Minibinder design against the antitoxin HigA

The binder covers a mostly helical surface where hydrophobic patches lie among many acidic side chains. This surface belongs to HigA, an HTH-type transcriptional regulator and antitoxin from Ferrimonas sediminicola.

Target sequence: MKHMNTESITTLESAIEQFPFICEIRTPEEHEKALILMDQLTDDYDVNLAIIDILWPTIERYEKSAPELTKFNDELAKLNRGIE

Starting binder, 73 residues: QKAAKRFARASLTAFKAAFEKSIGKESFQEIAQKIIEIILKLAKEEGEEDEEEIVEGVEESVEIAEEIIERRQ

Binder helix 1 runs across target Leu35, Trp56, Leu69 and Phe72. Helix 2 covers the target from Lys71 to Leu79, and helix 3 meets it from Asp39 to Asp46. All structures and changes in binding described here are predicted, not measured. Each step modifies the template, meaning the best design so far, and is compared with it.

1. Modeling suggests that, with binder Arg6 to Ala, Lys34 to Ala and Arg71 to Lys, affinity stays about the same. Ala6 gives up the contact with target Glu68 and only grazes Leu69. Ala34 still meets target Leu79, and Lys71 keeps both the packing on target Tyr45 and the salt bridge to Asp46. A new bridge from binder Glu46 to target Lys71 may offset the loss. The starting design remains the template.

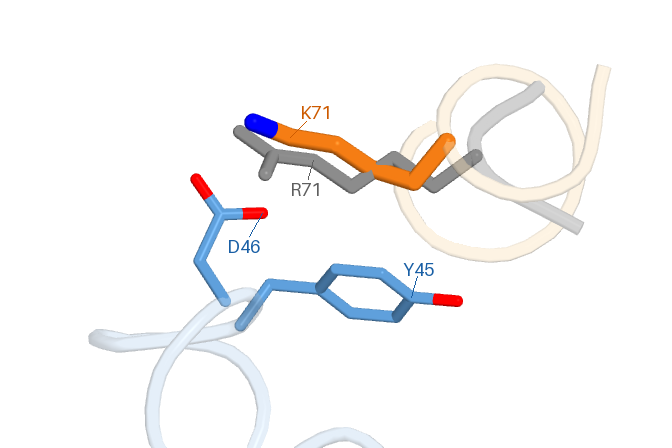
Binder Arg71 to Lys beside target Tyr45 and Asp46, with the old side chain gray, the new one orange and target residues blue. The close-ups each come from a single predicted structure, whose polar contacts are dashed; the text follows the consensus of the predictions, so the two can differ.

2. The binder is altered by Leu12 to Ala, and its predicted grip tightens. Both side chains touch target Trp56, but binder Thr13 now reaches that ring too, and Phe7 reaches target Phe72. The smaller residue may let helix 1 settle better, although binder Lys16 loses its salt bridge to target Glu60 and helix 3 loses some packing on target Thr42. Ala12 is carried forward.

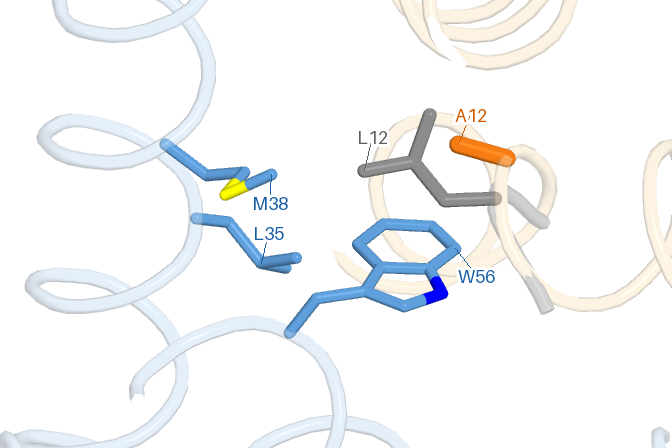
Binder Leu12 to Ala, with target Leu35, Met38 and Trp56.

3. Consider binder Ile31 to Met, Lys34 to Ile and Glu67 to Ala, which together are predicted to leave binding much as it is. Met31 lacks the isoleucine's contact with target Ile83, while positions 34 and 67 stay against target Leu79 and Thr42, respectively. Binder Glu63 comes near the like-charged target Asp39. Individual effects could be small or could cancel, and the template is unchanged.

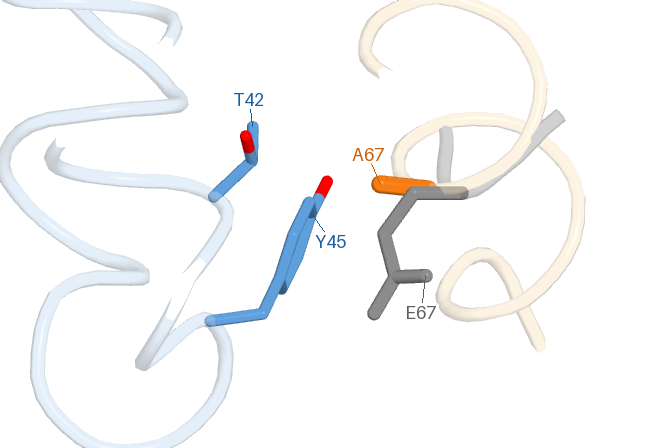
Binder Glu67 to Ala, with target Thr42 and Tyr45.

4. Modeling suggests that, with Arg9 to Gln, the binder gains a great deal of affinity. The arginine only skims target Glu32, Leu35 and Ile36, whereas the glutamine rests on Leu35. Binder Lys5 gains a salt bridge to target Glu32, and Arg6 now packs against target Pro28 and hydrogen-bonds to His31. A shorter, neutral side chain seems to let its neighbors engage. Gln9 joins the template.

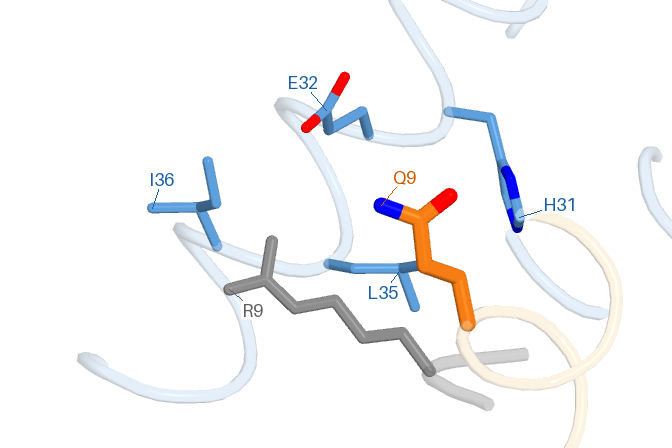
Binder Arg9 to Gln, with target His31, Glu32, Leu35 and Ile36.

5. The binder is altered by Gln9 to Asn, Ala10 to Thr and Lys16 to Asn, and its computed grip loosens sharply. All three positions keep their partners, and Thr10 adds target His31. However, binder Arg6 loses its hold on that histidine, and Glu46 loses its bridge to target Lys71. The branched threonine may displace Arg6, but no replacement is tested separately. None is kept.

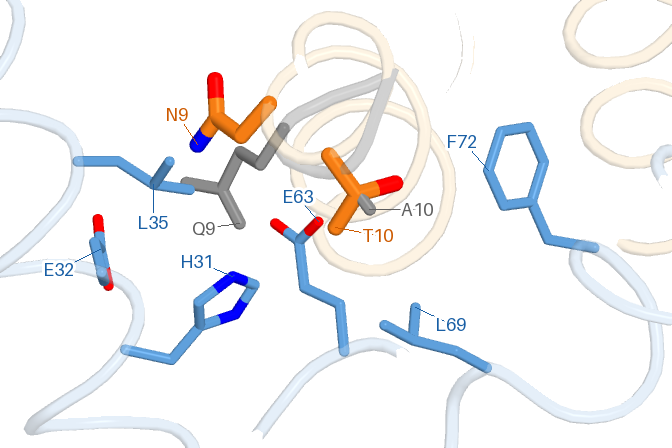
Binder Ala10 to Thr and Gln9 to Asn, with target His31, Leu35, Glu63 and Leu69.

6. Consider binder Arg71 to Lys alone, which is expected to worsen binding. The lysine lies against target Tyr45 but, unlike in step 1, does not preserve the salt bridge to Asp46. Binder Ala14 and Ile35 also come off target Phe72. Losing the charge pair plausibly contributes, and the template keeps its arginine.

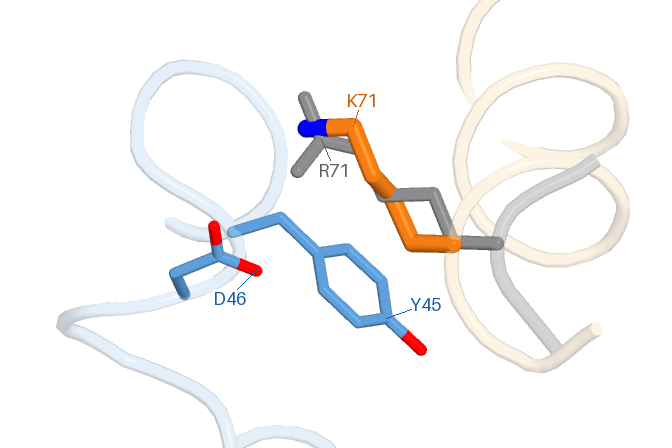
Binder Arg71 to Lys, with target Tyr45 and Asp46.

7. Modeling suggests that, with Lys34 to Ala alone, the binder loses much affinity. Alanine still touches target Leu79, but binder Ala14 leaves target Phe72 and Lys21 leaves target Asn80. A longer side chain may help seat this region. Yet the same replacement is tolerated within step 1, so its cost appears to depend on the surrounding sequence. It is not adopted.

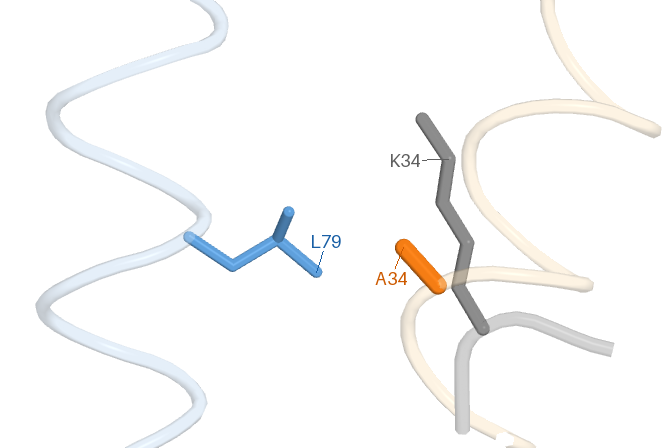
Binder Lys34 to Ala, with target Leu79.

8. The binder is altered by Glu67 to Gln, which loosens its modeled grip. Either residue sits on target Thr42, so the local contact does not explain the result. Farther away, binder Thr13, Ala14 and Lys21 lose their packing on target Glu60, Phe72 and Asn80, respectively, though Arg6 gains a hydrogen bond to the backbone of target Pro28. Glu67 stays.

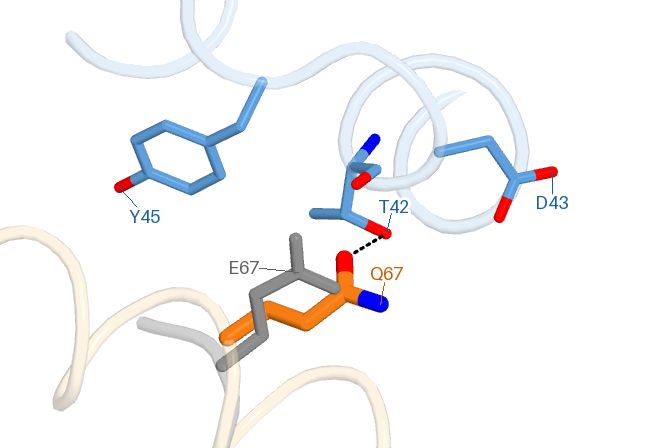
Binder Glu67 to Gln, with target Thr42, Asp43 and Tyr45.

9. Consider binder Arg71 to Glu, which is predicted to worsen binding greatly. Packing on target Tyr45 survives, but the salt bridge to target Asp46 gives way to two negative charges side by side. Repulsion is a likely reason that this costs more than lysine does in step 6. The template is unchanged.

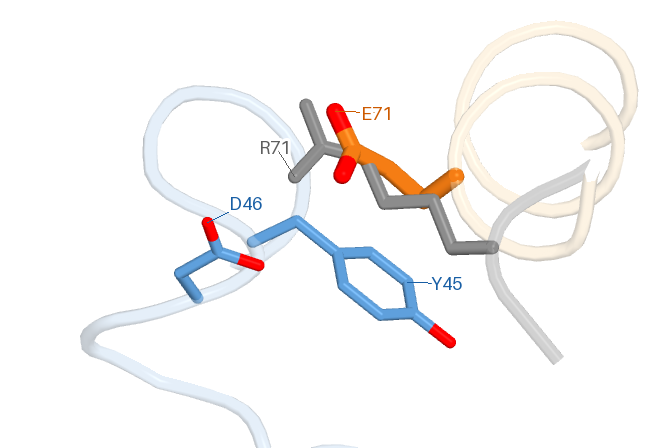
Binder Arg71 to Glu, with target Tyr45 and Asp46.

10. Modeling suggests that, with Lys34 to Arg, the binder gains affinity. Both residues lie on target Leu79, and binder Ile68 regains contact with target Thr42. Arginine forms no new salt bridge, so its larger side chain may simply cover the leucine better, though the contacts leave the cause open. Arg34 enters the template.

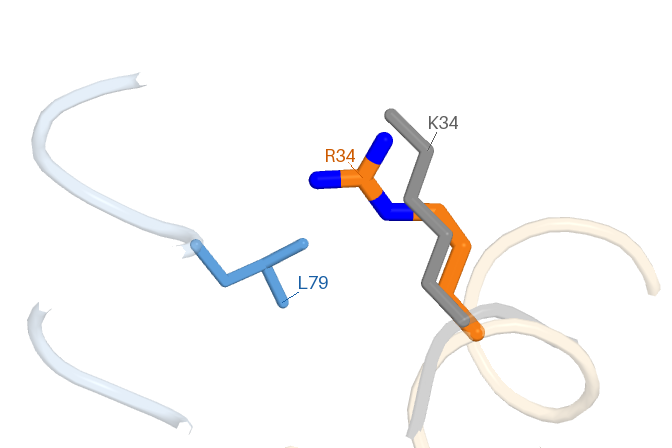
Binder Lys34 to Arg, with target Leu79.

11. The binder is again altered by Arg71 to Lys, and its predicted grip stays about as it is. In the current template the arginine touches target Tyr45 without bridging to Asp46, and lysine does the same. Having no bridge to lose may be what separates this result from step 6. The replacement is not taken up.

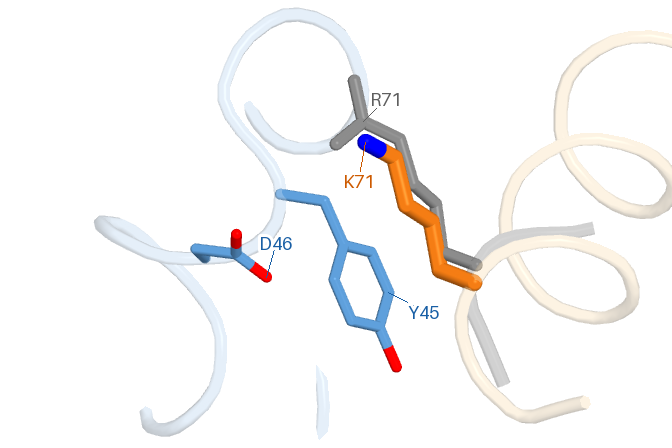
Binder Arg71 to Lys, with target Tyr45 and Asp46.

12. Consider binder Ile68 to Phe, which is computed to worsen binding. Isoleucine spans target Thr42 and Trp56, while phenylalanine keeps Trp56 and trades Thr42 for Ile52. Both side chains are hydrophobic, which suggests that the compact, branched shape fits this spot better than a flat ring. Ile68 stays.

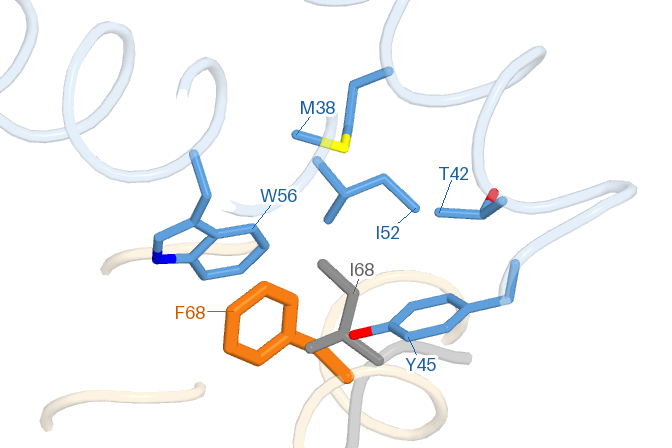
Binder Ile68 to Phe, with target Thr42, Ile52 and Trp56.

13. Modeling suggests that, with Ala10 to Val, Lys21 to Leu and Leu42 to Phe, the binder's affinity falls steeply. No reliable bound arrangement emerges, so the new contacts cannot be read. In the template, Ala10 lies against target Glu63, Leu69 and Phe72, Lys21 against Asn80, and Leu42 against Lys71, Phe72 and Glu75. Crowding around target Phe72 is one possible cause. All three replacements are dropped.

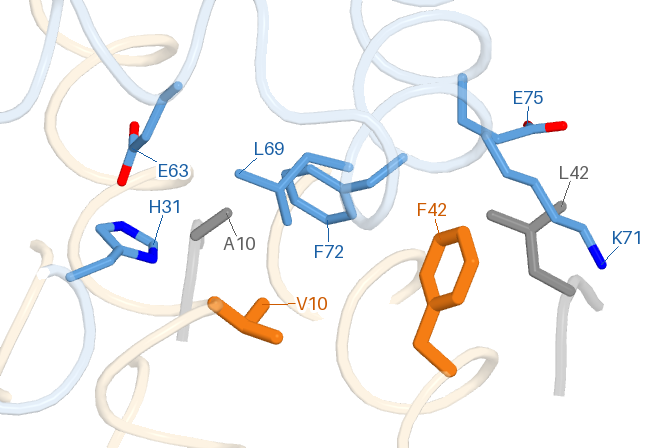
Binder Ala10 to Val and Leu42 to Phe, with target Glu63, Leu69, Lys71, Phe72 and Glu75.

14. The binder is altered by Phe7 to Tyr, and its modeled grip is essentially unchanged. The ring covers target Leu69 and Phe72 in both cases, and the added hydroxyl finds no hydrogen-bond partner on the target. Either aromatic residue seems to serve, and the template retains Phe7.

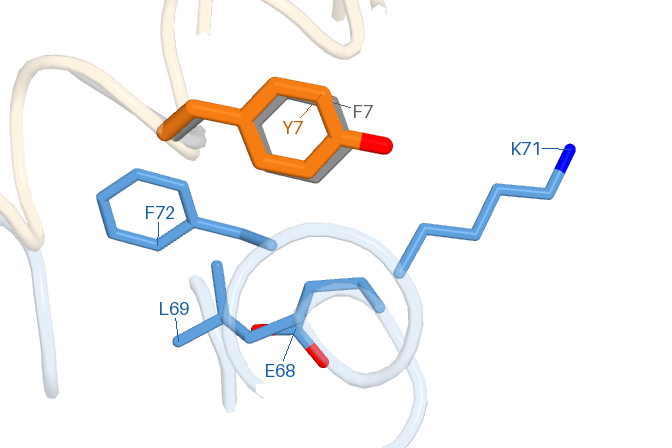
Binder Phe7 to Tyr, with target Glu68, Leu69, Lys71 and Phe72.

15. Consider binder Leu42 to Ser, Ile64 to Leu and Glu67 to Ser, which together are predicted to worsen binding severely. The binder cannot be placed on the target with confidence. Serine removes most of the nonpolar surface that Leu42 offers target Phe72. The other replacements could also disturb the packing of Ile64 on target Met38 and Asp39, or of Glu67 on target Thr42, so the cause is unresolved. The template stands.

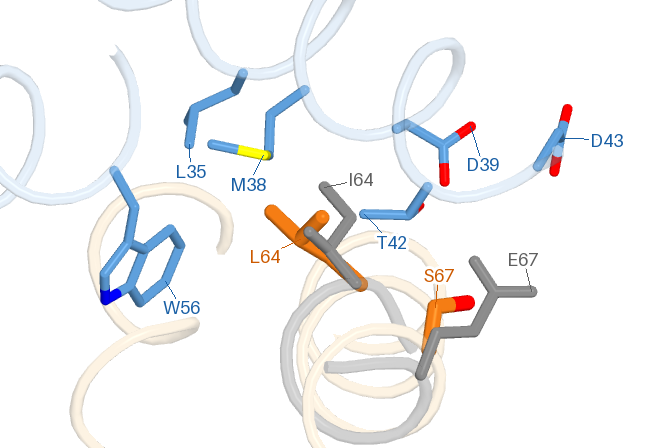
Binder Ile64 to Leu and Glu67 to Ser, with target Met38, Asp39, Thr42 and Asp43.

16. Modeling suggests that, with Arg6 to Gln, Ile38 to Ala and Arg71 to Tyr, the binder suffers a large loss of affinity. Gln6 touches target Glu68 without the former salt bridge and no longer reaches Pro28 or His31. Ala38 keeps target Glu75 but falls short of Phe72 and Leu79, while Tyr71 stays on target Tyr45. Both the polar and the hydrophobic losses may matter. Nothing is carried forward.

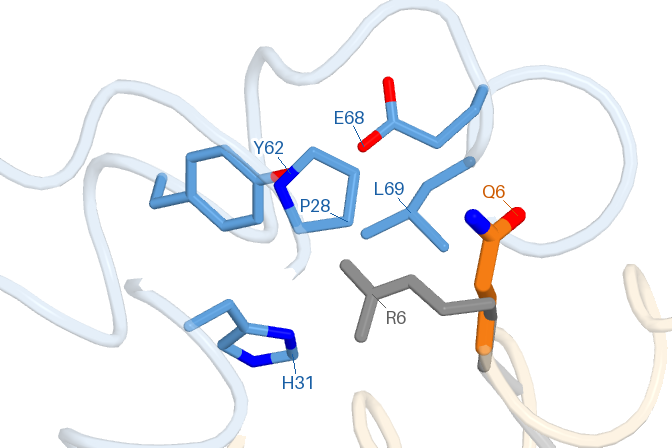
Binder Arg6 to Gln, with target Pro28, His31 and Glu68.

17. The binder is altered by Phe7 to Val, and its predicted grip becomes far looser. Valine still touches target Leu69 and Phe72, but binder Lys5, Gln9 and Ala10 lose contacts with target Glu32, Leu35 and Glu63, respectively. Since tyrosine is tolerated, a large ring here probably helps position helix 1. Phe7 stays.

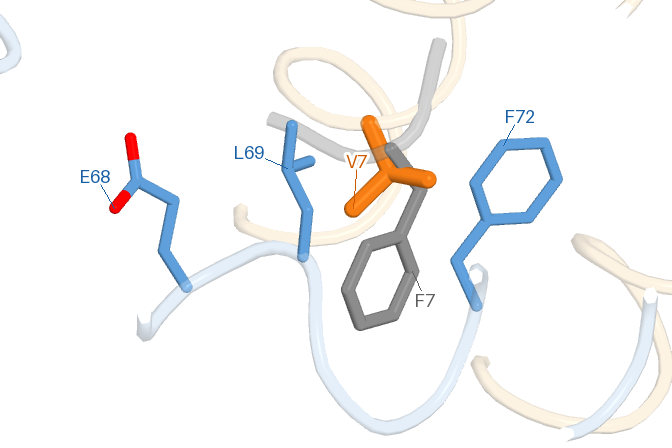
Binder Phe7 to Val, with target Glu68, Leu69 and Phe72.

18. Consider binder Lys16 to Tyr, Ala17 to Asn and Arg71 to Lys, which together are expected to improve binding. Tyr16 brings an aromatic ring to the existing contact with target Trp56. Asn17 hydrogen-bonds to target Glu60, where alanine has no lasting contact, and Lys71 stays on target Tyr45. Step 11 finds the lysine neutral on this template, which points to position 16, position 17 or the combination. All three replacements are kept.

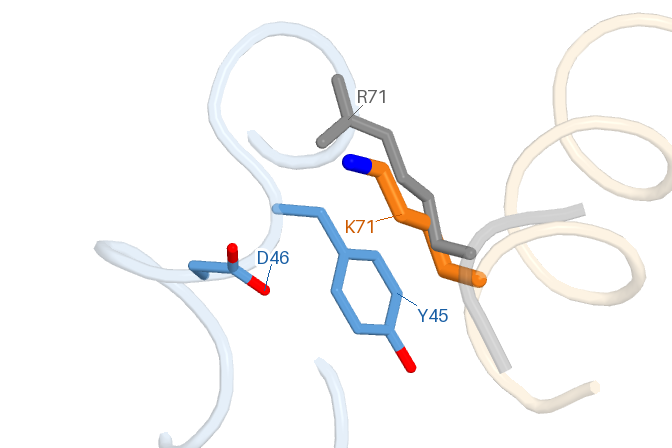
Binder Arg71 to Lys, with target Tyr45 and Asp46.

The best design overall comes from step 18 and carries Arg9 to Gln, Leu12 to Ala, Lys16 to Tyr, Ala17 to Asn, Lys34 to Arg and Arg71 to Lys. It is predicted to bind far better than the starting design, and its interface is modeled with confidence.

Final binder: QKAAKRFAQASATAFYNAFEKSIGKESFQEIAQRIIEIILKLAKEEGEEDEEEIVEGVEESVEIAEEIIEKRQ

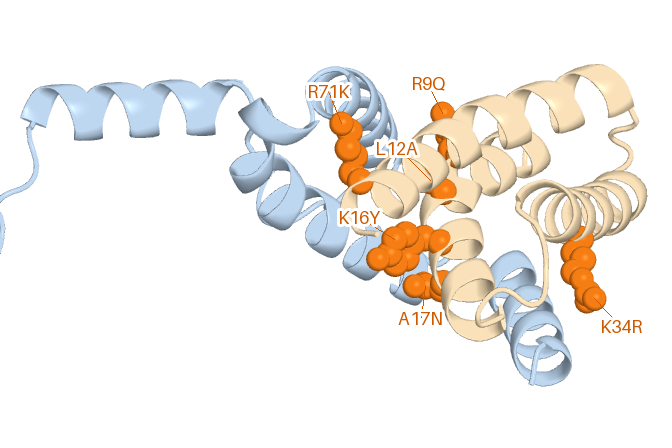
The whole final complex, with the target pale blue, the binder pale orange and side chains that differ from the start as orange spheres.

On binder helix 1, the predictions favor an aromatic ring at position 7 against target Leu69 and Phe72, glutamine at 9 against Leu35, and alanine at 12 against Trp56. Tyr16 and Asn17, facing target Trp56 and Glu60, are favored jointly. On helix 2, arginine is the best residue tried at 34, over target Leu79. Binder Arg6, Ala10, Ile38 and Leu42 also look worth keeping, the first for its polar contacts and the others for enclosing target Phe72, although that evidence comes from combined replacements.

On binder helix 3, the predictions favor isoleucine over phenylalanine at 68 and a positive residue at 71, near target Tyr45 and Asp46, with lysine matching arginine only in some templates. They argue most clearly against an acidic residue at 71, against shrinking position 7 to valine, and against trimming 34 to alanine on its own. Changing the size of the other binder side chains around target Phe72 calls for caution.